The target is ribosome-binding factor A from Gammaproteobacteria: MPKDFSRTSRLGEQIQREVARMIQFDMKDPRLGLVTLNYVKVAKDLGYADLYFTVMGARGESDAEIRTQTSRILNDAAGYLRSELARILTTRVTPQLRFHYDESMDRGHHLTGLIKRAMAEDALHEKDSDKD

Our starting binder is this nanobody, numbered straight along its chain: QVQLQESGGGLVQPGGSLRLSCAASGFTLPVPQDSWVRQAPGEGREWVSRIKVRDDDTYYADSVKGRFTIARDNVKNTLYLLMDSLKSDDTAVYYCARLTLDEATGEQYLYWGQGTQVTVSS

This is the structural model for those sequences.
Amino acid sequence: MPKDFSRTSRLGEQIQREVARMIQFDMKDPRLGLVTLNYVKVAKDLGYADLYFTVMGARGESDAEIRTQTSRILNDAAGYLRSELARILTTRVTPQLRFHYDESMDRGHHLTGLIKRAMAEDALHEKDSDKD
Amino acid sequence: QVQLQESGGGLVQPGGSLRLSCAASGFTLPVPQDSWVRQAPGEGREWVSRIKVRDDDTYYADSVKGRFTIARDNVKNTLYLLMDSLKSDDTAVYYCARLTLDEATGEQYLYWGQGTQVTVSS
Repeated sequence: MPKDFSRTSRLGEQIQREVARMIQFDMKDPRLGLVTLNYVKVAKDLGYADLYFTVMGARGESDAEIRTQTSRILNDAAGYLRSELARILTTRVTPQLRFHYDESMDRGHHLTGLIKRAMAEDALHEKDSDKD
Repeated sequence: QVQLQESGGGLVQPGGSLRLSCAASGFTLPVPQDSWVRQAPGEGREWVSRIKVRDDDTYYADSVKGRFTIARDNVKNTLYLLMDSLKSDDTAVYYCARLTLDEATGEQYLYWGQGTQVTVSS
């Protein structure tokens, strides 16, 4: 377990928490699907925060179209989200927000296969005992 | 231990109606939204409808607006999709999807069920 968090790591966690809350509760764009923020990287100078997301169930004919549309909607909202963050954060500077589709989650994924396998493995892990 | 189970699908003629249900159990985290998503054969997933739990605001894809109604029964922990004026284009497997949010950590978890088939044919 990490015990030593940098200032930017702690800020990144706070940004992730607050932006996830705003996306889930405050954003009303009907084209957004179920957006998940996976992690946030904050620049050392606090100028930018890069937010990495995945999305399911968004409107679109293909996964690529859905990713592009979702990224556009989130980045178009970035100024609004930053303004709301500025009211919450205690830092003197509020980073500019940039949203990116999380390509690492998409590698090797098909629609439901890897998610189902991960859930099954978690269930098996919980039941496994060292029995030999 | 969390489960989502859809039911209520079937074969219906164009212009007909169906009511889909999604029974949820085992959830312990807050649930900001519930949604219906569909997937036609050979197609990607299409968002259909969403309901925000906190204020009951509802949202619909343009292709279903005015014909479909999403609703929740908090007592039964069940999500519904009332489908009227069904068209052949509505033929798909329908999934309910539930997104949880751990407000203390910001972690989000997306769950969905196995789906229920809706077939609209003349």

Whenever we speak of an effect on binding, or of a structure, we mean something computed rather than measured.

We begin in the binder's CDR2 with R50→L, which is predicted to be neutral. The arginine hydrogen bonds to the target's backbone at D29 and L32, while the leucine can only lean on target G33. The binder shifts, gaining some contacts and losing others, which may make up for the missing bonds. We keep R50.

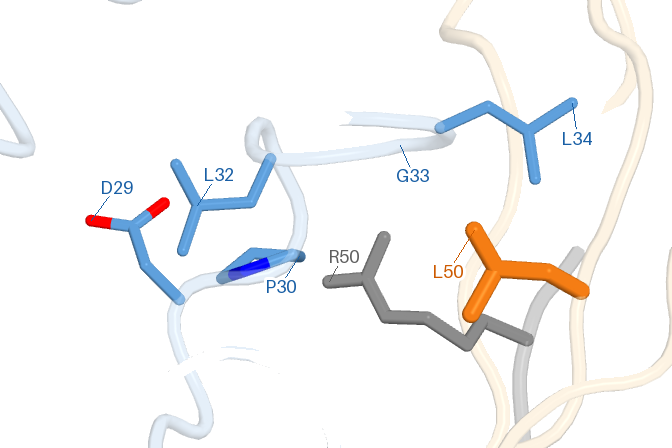
R50→L beside target D29, P30, L32, G33 and L34, with the old side chain gray, the new one orange and the target's residues blue. Dashes in these pictures mark polar contacts in a single prediction; the text counts only contacts that most of the models share.

Over in CDR3, A104→E leaves computed binding about where it was. The alanine only grazes the target's R17. The glutamate gains a backbone hydrogen bond with that arginine, but despite their opposite charges no salt bridge appears. The alanine stays.

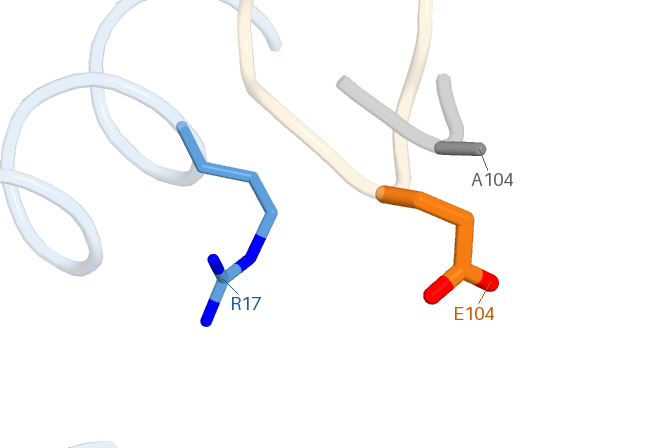
A104→E next to target R17.

Now take two CDR3 swaps together, E103→D and T105→Q. Computed binding goes down. Beforehand, E103 lightly brushes target R17, R21 and F25, and T105 brushes the same R17. The variant cannot be placed reliably on the target, so we have no new contacts to explain the loss and cannot blame either swap alone. We drop both.

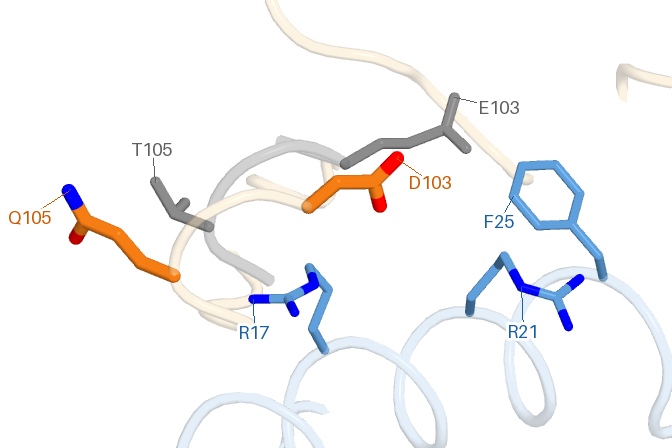
E103→D and T105→Q laid onto the earlier design's pose, with target R17, R21 and F25.

Back in CDR2 we try D57→T, and computed binding goes up. The aspartate forms a salt bridge with target K28, which the threonine hardly reaches, so the local contacts don't explain the gain. But the binder also settles differently: its V37, E46 and R50 now rest against target M56, A58 and L34 respectively, and its R54 is no longer close to the target's similarly positive R21. That rearrangement may be what helps. This becomes the best design so far.

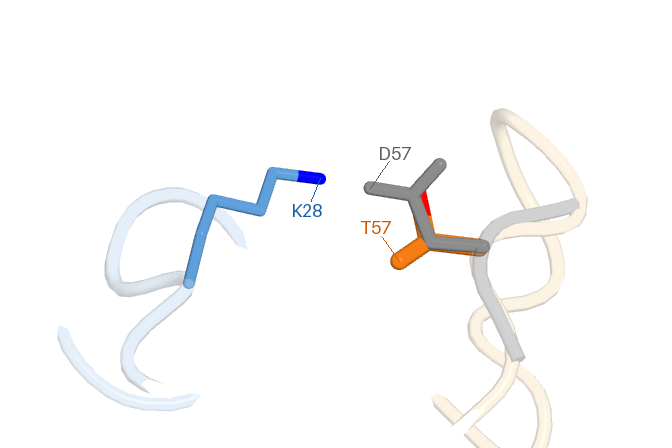
D57→T near target K28, with the old binder laid onto the new pose.

On that background, the CDR3 swap L110→W is predicted to be beneficial. The leucine has no consistent partner in this pose, whereas tryptophan lies against target L34 and hydrogen bonds to target T36. Its large ring plausibly spans a gap that leucine cannot. Nearby, binder Q108 adds a hydrogen bond to target Q24 and packing against target L37. We carry W110 forward.

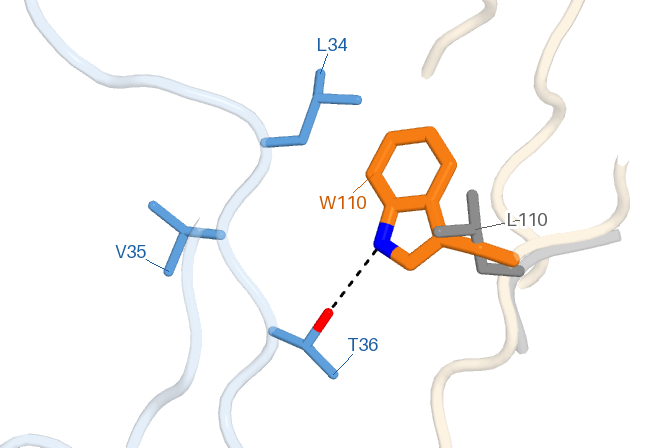
L110→W with target L34, V35 and T36.

What about Q108→S? Computed binding goes down. The glutamine fits against target A20, T36 and L37, and hydrogen bonds to the target's Q24 side chain and L37 backbone. Serine is polar too, but it is apparently too short for the job and keeps only glancing contacts. We hold on to Q108.

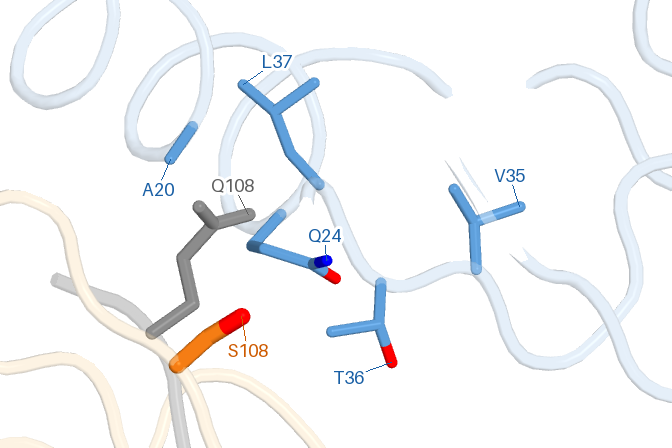
Q108→S among target A20, Q24, V35, T36 and L37.

The next variant pairs K52→L with Y59→I in CDR2, and it is predicted to be beneficial. The lysine's hydrogen bonds to the target backbone at I23, Q24 and M27 give way to a leucine resting on target K28. Isoleucine keeps the tyrosine's packing against target K28 and P30, without its hydrogen bond. Elsewhere, binder Q33 gains a bond to the backbone of target Q24, and binder W110 loses its bond to target T36.

Remember that lysine has a long hydrocarbon stem beneath its charge, so target K28 may welcome nonpolar neighbors. We can't divide the credit between the swaps, and both join the best design so far.

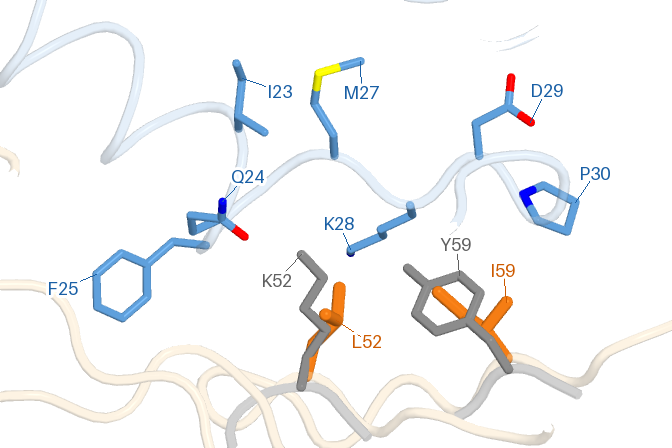
K52→L and Y59→I with target residues including I23, Q24, M27, K28 and P30.

With E107→F in CDR3, computed binding holds steady. The glutamate has no lasting contact, and the phenylalanine reaches target R117. An aromatic ring can sit well against arginine, but this contact, outside the main patch, seems to add little. We leave it out.

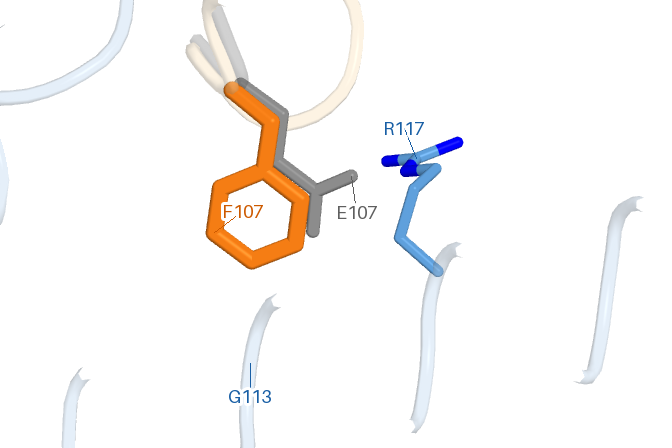
E107→F near target G113 and R117, with the old binder laid onto the new pose.

One position earlier, G106→T is predicted to be deleterious. Glycine skims target Q16, R17 and A20, while threonine presses against target E13, Q16 and R17. Added contact doesn't explain a loss. Perhaps the loop needs glycine's backbone freedom, or its small size beside the target's helix. We keep the glycine.

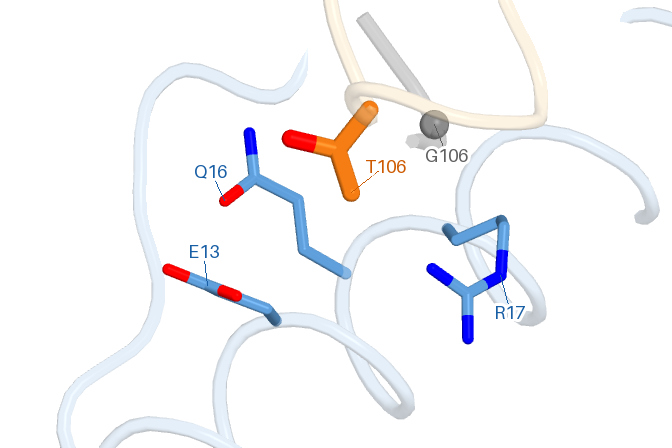
G106→T with target E13, Q16 and R17, the old binder laid onto the new pose.

Next, T57→D restores the original aspartate, and this is predicted to be neutral. Threonine by now lies against target K28; aspartate does the same and regains its salt bridge. So aspartate is not inherently a poor fit here, and threonine's earlier advantage probably depended on the surrounding residues or the pose. T57 stays.

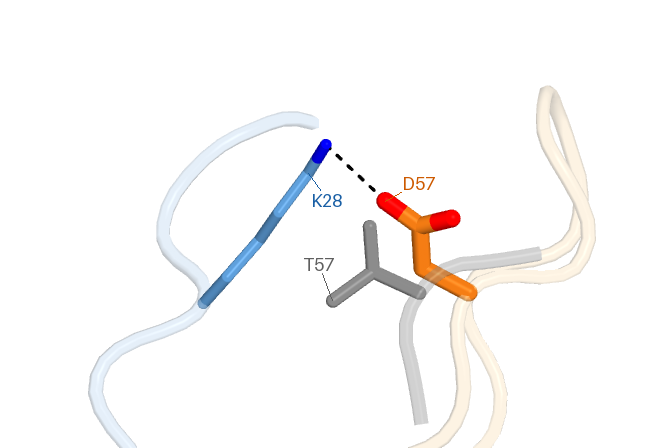
T57→D beside target K28.

Combine S35→D in CDR1 with G106→A in CDR3, and computed binding goes down sharply. The serine sits against target L34 and the glycine skims the target's helix, but the variant gives no trustworthy pose to compare. A charge next to leucine could be costly, and so could losing the glycine, as G106→T suggests. We can't separate the two, and neither is kept.

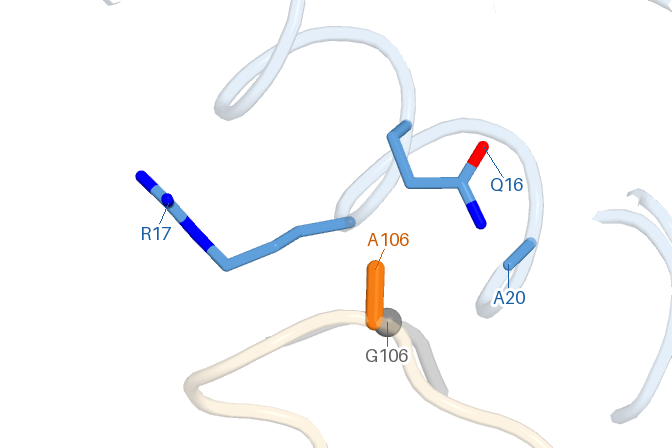
G106→A laid onto the earlier design's pose, with target Q16, R17 and A20.

The CDR1 swap P30→T makes no real difference to computed binding. Threonine meets target F25 more fully than proline does, while binder D89 loses its salt bridge and backbone hydrogen bond with target R59. These changes may offset each other, and we stay with proline.

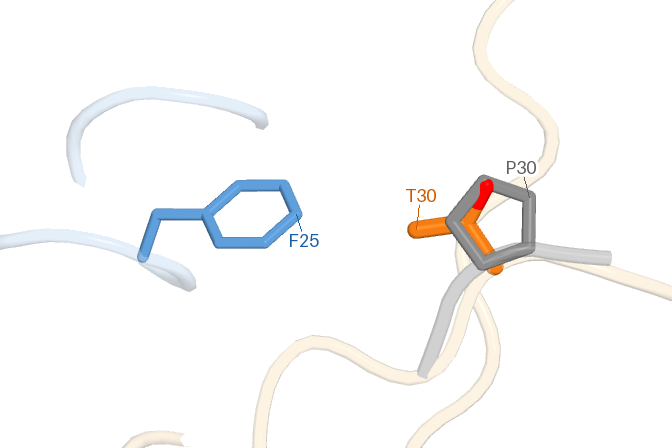
P30→T next to target F25.

Now we put P32→Y in CDR1 together with W110→I in CDR3. The pair is predicted to be strongly deleterious. Tyrosine retains the proline's contacts with target Q24 and F25 and adds target R21. Isoleucine loses the tryptophan's contact with target L34 and scarcely reaches target T36. Some polar contacts appear elsewhere, but binder L101 leaves target F25, and binder Q108 loses its bond to target Q24. Removing the tryptophan is a plausible cause, though the bulky tyrosine may also disturb its neighbors. We discard both.

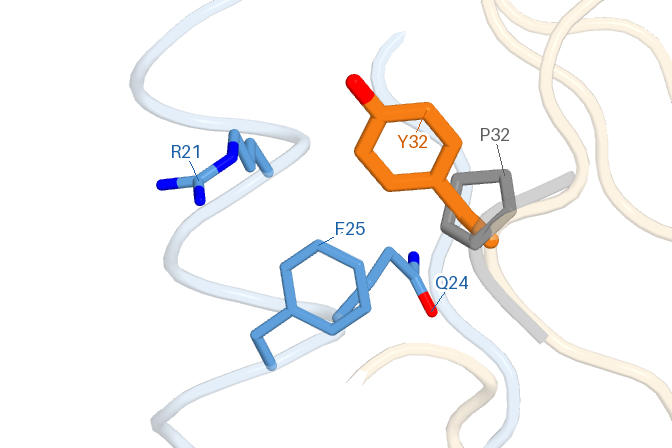
P32→Y with target R21, Q24 and F25, the old binder laid onto the new pose.

For A104→S in CDR3, the prediction is neutral. Both small side chains only graze target R17, and the added hydroxyl finds no partner on the target. We retain alanine.

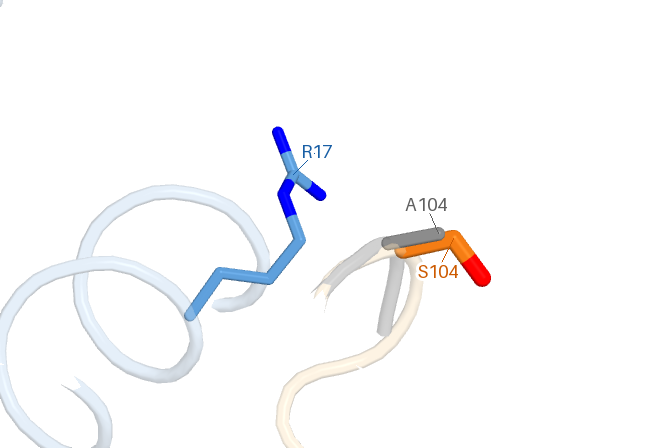
A104→S beside target R17.

With R54→Q in CDR2, computed binding is essentially unchanged. The arginine rests on target F25 and forms a salt bridge with target D26, but it also sits near the target's positive R21. Glutamine keeps the packing and gives up both the attraction and the repulsion, which may roughly cancel. R54 remains.

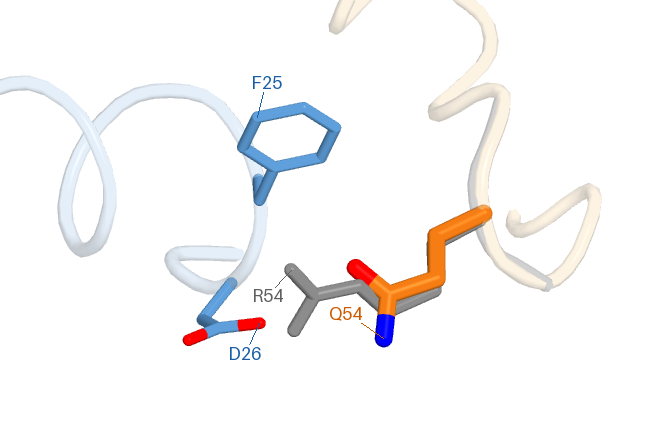
R54→Q with target F25 and D26, the old binder laid onto the new pose.

The best design overall therefore carries K52→L, D57→T, Y59→I and L110→W. Its computed binding is far above that of the starting nanobody, and its interface is predicted with confidence.

Here is its sequence: QVQLQESGGGLVQPGGSLRLSCAASGFTLPVPQDSWVRQAPGEGREWVSRILVRDDTTIYADSVKGRFTIARDNVKNTLYLLMDSLKSDDTAVYYCARLTLDEATGEQYWYWGQGTQVTVSS

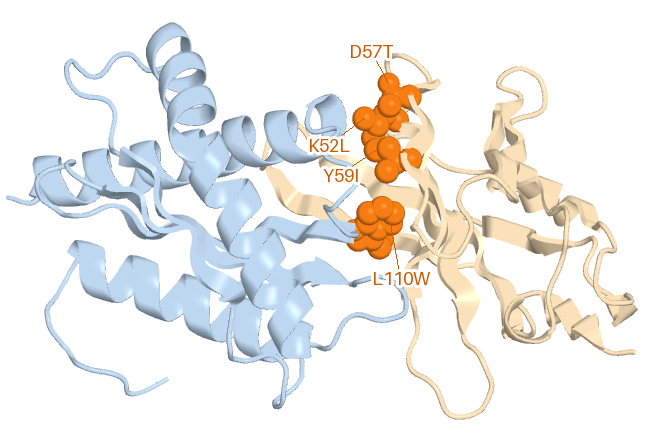
The whole final complex, with the target pale blue, the binder pale orange and the side chains that differ from the start as orange spheres.

So what does this target want from a binder? In CDR3, the predictions favor side chains with reach: a large aromatic at 110 to cover target L34, and glutamine at 108 to hydrogen bond with both target Q24 and the backbone of target L37. In CDR2, they favor leucine at 52 and isoleucine at 59, tested only as a pair, around target K28 and P30. Binder D55 pairs with that lysine's charge, and in this setting position 57 accepts threonine or aspartate.

The rest of the modelled interface is less tested. Binder P32, Q33, L99 and L101 cover the target's helix around Q24 and F25. The nanobody's framework takes part too, with V37, R45 and W112 against target M56, W47 against target G57 and A58, and the acidic E46 and D89 paired with target R59.

The predictions argue against shortening binder Q108 or replacing G106. They also disfavor three pairs of swaps whose members we cannot judge separately: E103→D with T105→Q and, more strongly, S35→D with G106→A and P32→Y with W110→I. Binder positions 30, 50, 54, 104 and 107 tolerate the swaps tried without gaining from them, so a new contact alone is no guarantee that computed binding goes up.